Side-chain swaps in a minibinder against a PqqD family protein

The target is a PqqD family protein from Pseudorhodoplanes sp.

Target sequence: MSVTAVGTTGVGVTVDSVLVRDMTVAAAPIDSGVAVLDLRAGNYVALNAVAGEIWFMLSEPRRVNEIFDILAADYGVGRATLLRDVLPFLQTLVDKRLVRPLDRSEIR

Starting binder sequence: LNPPLITINDKGEITFTGGGSSPSLLAKYKEVYRIFKEYQRKAAKAPVTKESLLKVLDEVLKDNGLEDPDDEIVKVLREFAKLYIKRRIEEAQ

A model of the two together, with the target as the first chain:
Amino acid sequence: MSVTAVGTTGVGVTVDSVLVRDMTVAAAPIDSGVAVLDLRAGNYVALNAVAGEIWFMLSEPRRVNEIFDILAADYGVGRATLLRDVLPFLQTLVDKRLVRPLDRSEIR
Amino acid sequence: LNPPLITINDKGEITFTGGGSSPSLLAKYKEVYRIFKEYQRKAAKAPVTKESLLKVLDEVLKDNGLEDPDDEIVKVLREFAKLYIKRRIEEAQ
């Protein structure tokens, strides 16, 4: 820590990162998106349809490149768009501790 | 493609990250926030048991006209209450 042992992740999310959503938050569908409660932080978070799709992909560990492949297929967008739009969003989820990166010992 | 994230903190301050908001999602989530804060305020006065804290939730839902168990706002509030109750019981131990 390892990348995940500290109070901040300290981890830049890359296309090779493996991510999973934090199972200690509450989440439920709302509209076409997702409502999330993080009692630890006192935050109520809402994700729209695209963000919610990513959230549901992260119900199990997923490599960022895999997320990119799925979104490229679903939305017909290129890698430059995914890097510009989705990678910073994933970094935000990790920074808010709604999603955590797995280190090498946790990857299957 | 610019997935937005909307955050409402304990003070009720709204922050947007990413692209434009959905007005429908924002309105629904403000309602979830308002009702769950009402629940938390009332639950703080109740005995720390699962039964009592669920009873408070049922009363709050009824007071807000949210008695349909298939309503998506009801489903969200019940998921949020499940986490809240778990934490309250854990903190009391």
């Amino acid at each position: 820590m390892s990348v995940t042992a500290v109070g901040t992740t300290g981890v830049g999310v890359t296309v090779d990162s493996v991510l999973v959503r934090d199972m200690t938050v509450a989440a439920a569908p709302i509209d076409s998106g997702v409502a999330v409660l993080d009692l630890r932080a006192g935050n109520y978070v809402a994700l729209n349809a695209v963000a919610g799709e990513i959230w549901f992909m992260l119900s199990e560990p997923r490599r960022v490149n895999e997320i990119f492949d799925i979104l490229a297929a679903d939305y017909g967008v290129g890698r430059a768009t995914l890097l510009r739009d989705v990678l910073p969003f994933l970094q935000t989820l990790v920074d808010k501790r709604l999603v955590r990166p797995l280190d090498r010992s946790e990857i299957r | 493609l610019n997935p937005p994230l909307i955050t409402i903190n304990d003070k009720g301050e709204i922050t947007f990250t990413g692209g434009g908001s959905s007005p429908s999602l924002l309105a629904k989530y403000k309602e979830v926030y308002r009702i769950f804060k009402e629940y938390q305020r009332k639950a703080a006065k109740a005995p720390v048991t699962k039964e009592s804290l669920l009873k408070v939730l049922d009363e709050v839902l009824k007071d807000n006209g949210l008695e349909d168990p298939d309503d998506e706002i009801v489903k969200v509030l019940r998921e949020f209450a499940k986490l809240y109750i778990k934490r309250r019981i854990e903190e009391a131990q």

All structures and effects on binding are computed predictions, not measurements.

1. In the Y29W+E79Y variant, the binder's predicted hold on the target is far weaker. In helix 1, W29 keeps tyrosine's packing against target A35, Y44, V45 and A46 but loses its hydrogen bonds to the target backbone at V36 and V45. In helix 3, E79 rests on target A28, whereas Y79 only grazes that strand. Either swap could be responsible, and the starting design remains the parent sequence.

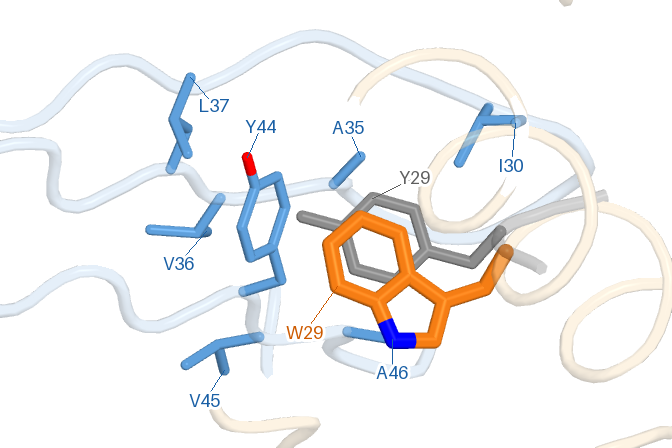
Y29W near target Y44, V45 and A46, with the old side chain gray, the new one orange and target residues blue. Dashes in these pictures mark polar contacts in a single prediction; only those that persist from model to model count as bonds in the text.

2. In silico, Y29L+L83F should raise affinity greatly. L29 retains contact with target Y44, V45 and A46 without tyrosine's hydrogen bonds, and binder V32 now reaches Y44, suggesting that a compact aliphatic side chain fits here. In helix 3, F83 keeps target V25 and A26 and trades L39 for T24. Both swaps enter the parent sequence.

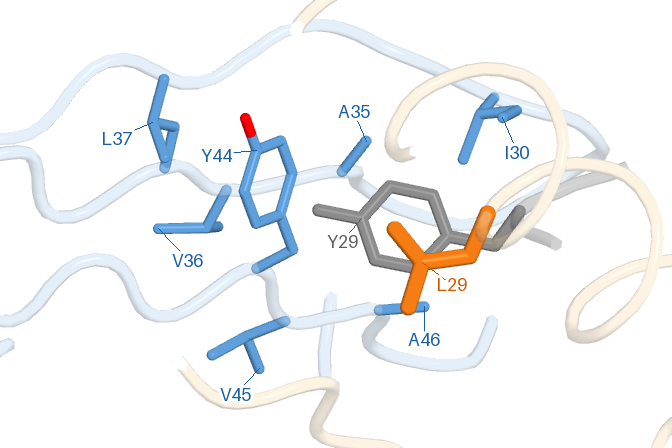
Y29L beside target A35, Y44, V45 and A46.

3. Checked in silico, Y33E+F80L looks like a severe downgrade. In the parent sequence, Y33 of helix 1 and F80 of helix 3 both touch target Y44, and F80 also covers target A26, A35, V36 and L37. The variant cannot be placed reliably, so its contacts are unknown. Removing both rings and adding a charge plausibly disrupts this hydrophobic patch.

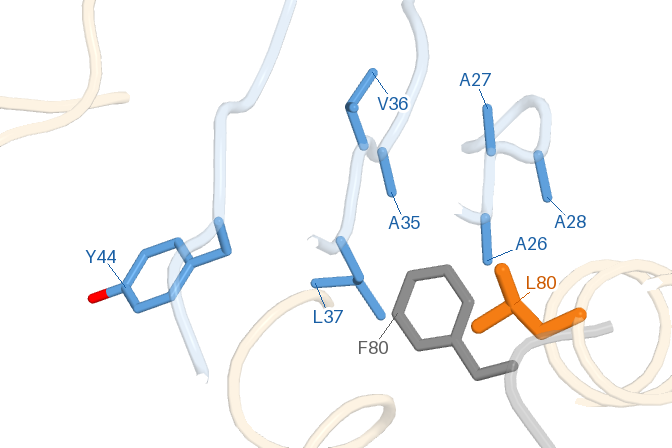
F80L with target A26, A35, V36, L37 and Y44.

4. With T7I+F36M, the modelled hold is essentially unchanged. In strand 1, I7 keeps target N43 and adds V45 and K96, while in helix 1, M36 keeps target Y44 but gives up L37. The gain and loss may offset each other. Neither swap is kept.

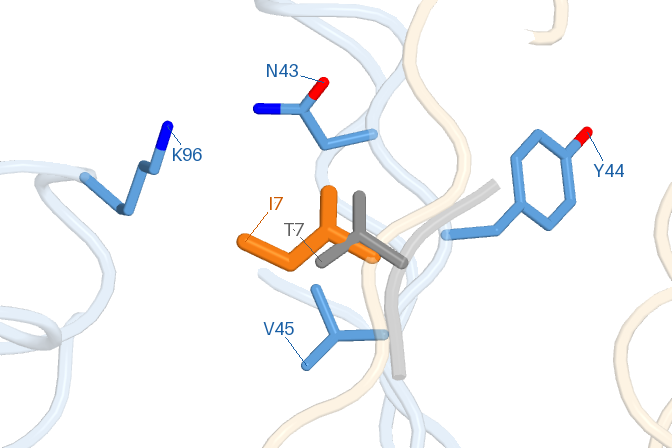
T7I beside target N43, V45 and K96.

5. F36N+F80S is predicted to lower affinity. N36 hydrogen-bonds to target Y44, but lacks phenylalanine's contact with L37, and binder Q40 loses its own bond to Y44. S80 merely brushes target A26, L37 and L39 in place of the broad packing of F80. Small polar side chains probably cover this nonpolar surface poorly.

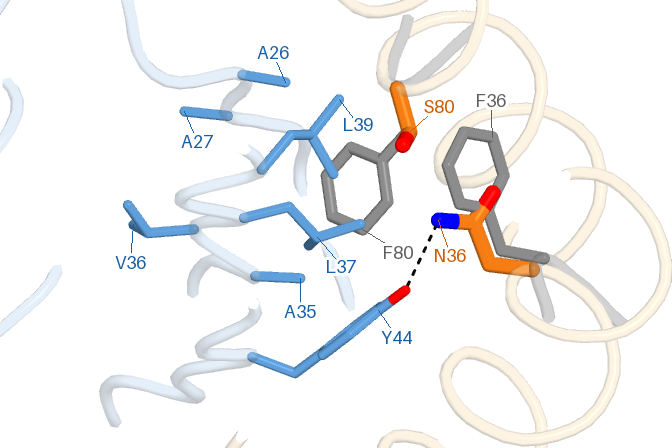
F36N+F80S near target A26, L37, L39 and Y44.

6. On computation, N9Y+L25M looks like a downgrade. N9 in strand 1 hardly meets the target, whereas Y9 packs and pairs its backbone with target Y44. In helix 1, M25 keeps target A46 and adds I30, G33 and a backbone hydrogen bond to D31. However, binder L1 loses its bond to target D85, and binder P3 leaves target A51 and F89, which may outweigh the gains.

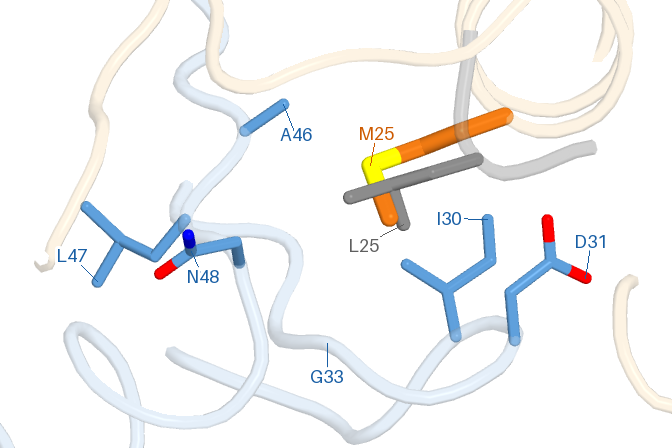
L25M among target I30, D31, G33 and A46.

7. In the V32W+E72I variant, the predicted hold is much weaker. In helix 1, the bulky W32 meets target I30 and A35 instead of Y44. In helix 3, I72 stays on target I30 and removes a like charge near D31, but forfeits a hydrogen bond to the D31 backbone. Binder S24 and K28 also lose contacts there, suggesting a looser grip on this target loop.

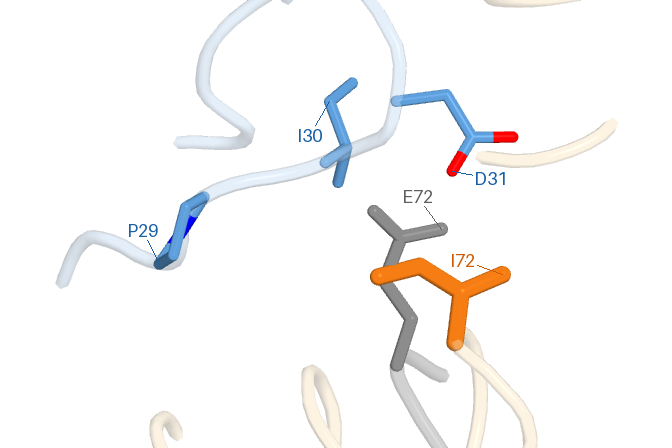
E72I next to target P29, I30 and D31.

8. In silico, I6M+E79P should lower affinity sharply. The direct contacts do not explain this: M6 in strand 1 preserves the backbone pairing with target A46 and adds packing, and P79 still touches target A28. Proline lacks the amide hydrogen a helix uses and may distort helix 3. Elsewhere, binder S24, L25 and L29 lose contacts with target D31, A46 and Y44, respectively.

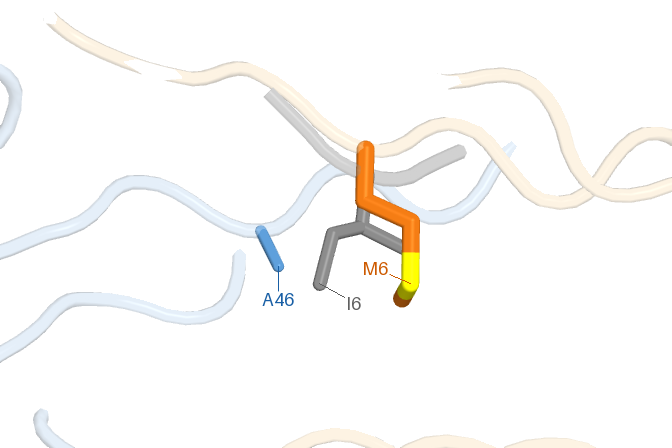
I6M beside target A46.

9. As modelled, N9Q+V32M looks like a major downgrade. Q9, like N9, makes only glancing contact, and M32 lies against target A35 rather than Y44. The binder shifts, breaking the bond from its L1 to target D85 and lifting its P3 off target A51 and F89. Together with round 7, this suggests limited room at position 32, although neither round isolates it.

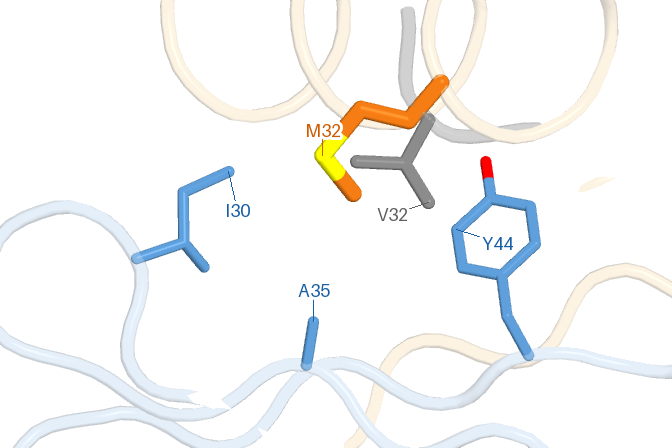
V32M with target I30, A35 and Y44.

10. With the reversion F83L, the computed hold is about the same. Leucine keeps target V25 and A26 and regains L39 in place of T24. This variant differs from the start only by Y29L, so that swap appears to account for the gain in round 2. The parent sequence retains F83.

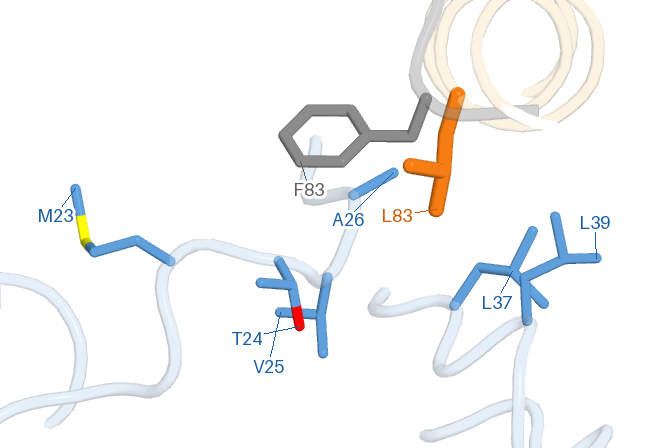
F83L near target T24, V25, A26 and L39.

11. D10E is not expected to alter affinity. Both versions of this loop residue lie against target G42 and form a backbone hydrogen bond with it, an interaction presumably indifferent to an extra methylene. The swap is not kept.

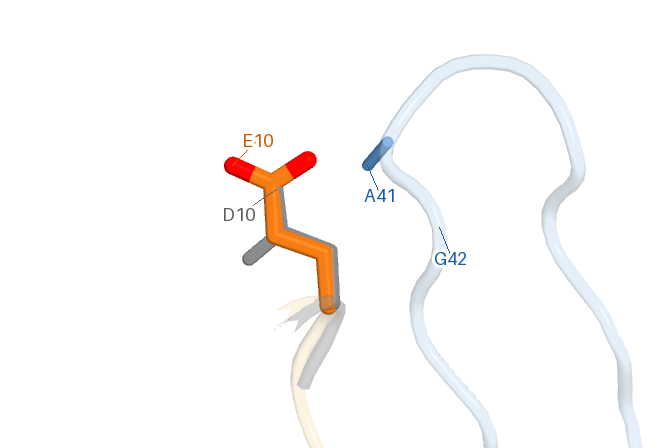
D10E beside target A41 and G42.

12. Checked in silico, I73E+F83V looks like a large downgrade. In helix 3, I73 skims target I30, while E73 finds no stable partner, and the short V83 keeps target A26 but loses T24 and V25. Hydrogen bonds from binder D10 to target G42 and binder S24 to target D31 also disappear. Reduced packing, a helix unsettled by the new charge, or both could be the cause.

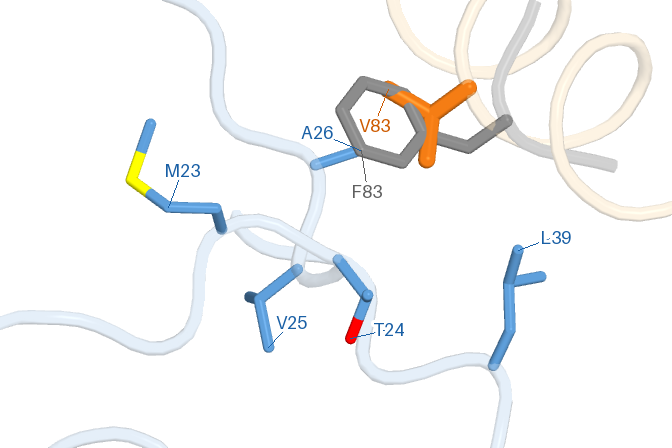
F83V near target T24, V25 and A26.

13. In the L5M variant, the binder's predicted hold is stronger. This strand 1 residue stays on target V45 and L47 and now contacts F89 in place of K96. The longer, unbranched methionine probably adapts better to the hydrophobic groove between the target's strand and helix. L5M joins the parent sequence.

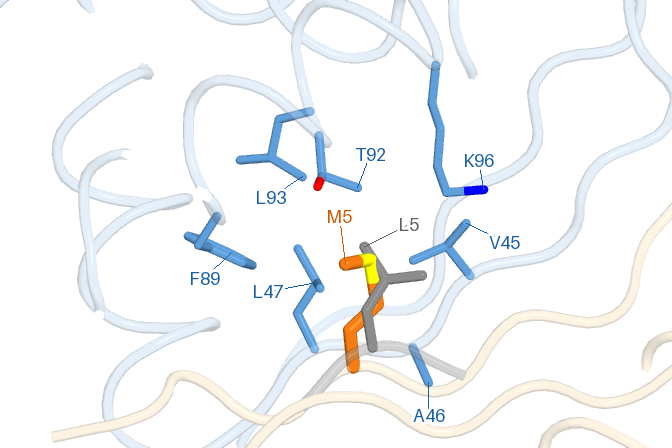
L5M among target V45, L47, F89 and K96.

14. In silico, P4L+F83L should raise affinity. P4 in strand 1 only rests against target N48 and A49, whereas L4 forms backbone hydrogen bonds with N48, plausibly because it has the amide hydrogen that proline lacks. Binder N2 also bonds to N48, binder M5 reaches target L93, and L83 again exchanges target T24 for L39. Since F83L alone is neutral in round 10, P4L is the likelier source of the gain. Both swaps are carried forward.

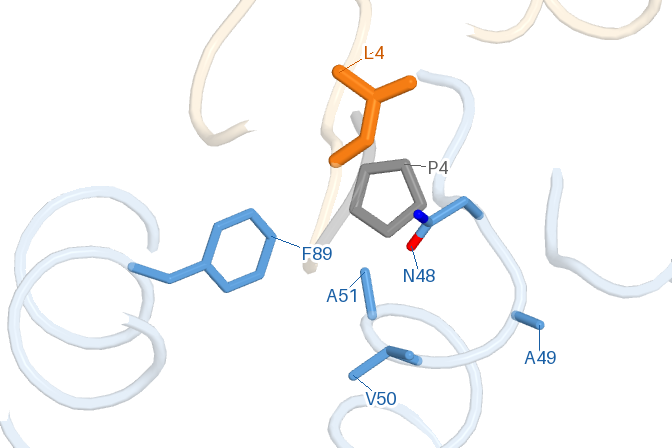
P4L beside target N48, A49, V50 and A51.

15. On computation, L83M looks like a wash. Methionine touches target V25, A26 and L39 just as leucine does, consistent with a site that accepts various sizeable hydrophobic residues. The parent sequence keeps L83.

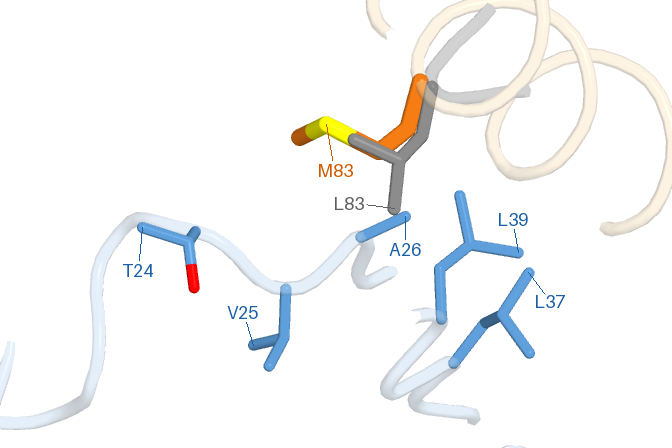
L83M with target V25, A26 and L39.

16. In the L4I+L29I variant, the modelled hold is effectively unchanged. I4 preserves the backbone bonds to target N48, and I29 the packing on target Y44, V45 and A46. Both sites appear to tolerate the altered branching, and neither swap is kept.

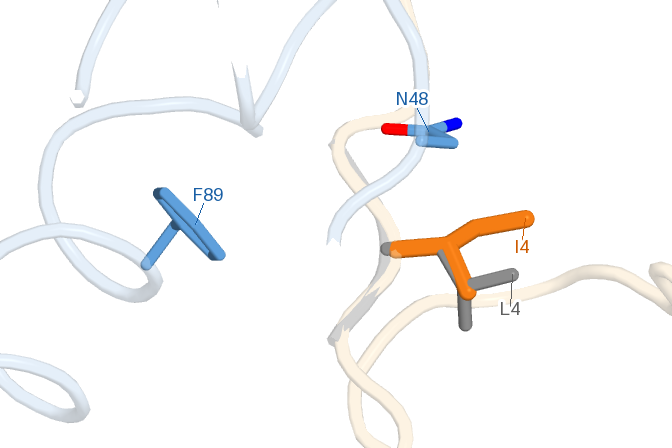
L4I near target N48 and F89.

The best design overall comes from round 14. It differs from the start by P4L+L5M+Y29L and is predicted to bind far better, with a confidently modelled interface.

Final binder sequence: LNPLMITINDKGEITFTGGGSSPSLLAKLKEVYRIFKEYQRKAAKAPVTKESLLKVLDEVLKDNGLEDPDDEIVKVLREFAKLYIKRRIEEAQ

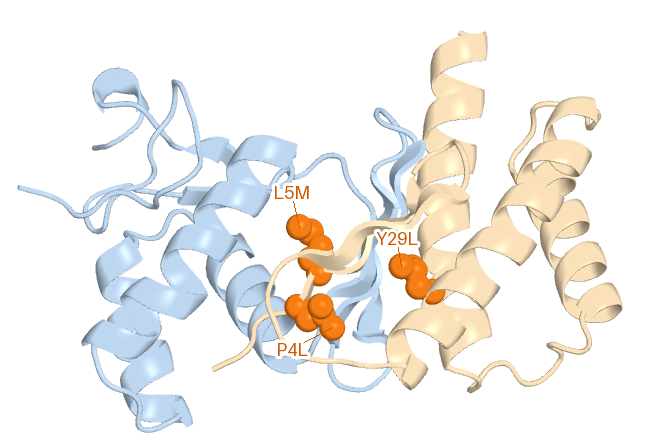
The final complex, with the target pale blue, the binder pale orange and side chains that differ from the start as orange spheres.

The predictions favor a binder whose backbone at positions 4, 6, 8 and 10 pairs with target N48, A46, Y44 and G42. They prefer a residue with a free backbone amide, such as leucine or isoleucine, to proline at position 4, and methionine at position 5 for the groove lined by target V45, L47 and F89. Binder L1 and P3 are best left seated near target D85 and F89.

On the binder's helices, they favor leucine or isoleucine over tyrosine at position 29, aromatic residues at 33 and 80 around target Y44, a hydrophobic residue at 36, and leucine, methionine or phenylalanine at 83. Binder S24, K28 and E72 supply polar contacts to target D31. The changes to avoid, each seen only in paired swaps, include polar residues at 33, 36 or 80, smaller side chains at 80 or 83, added bulk at 32, charge at 73 and proline within helix 3.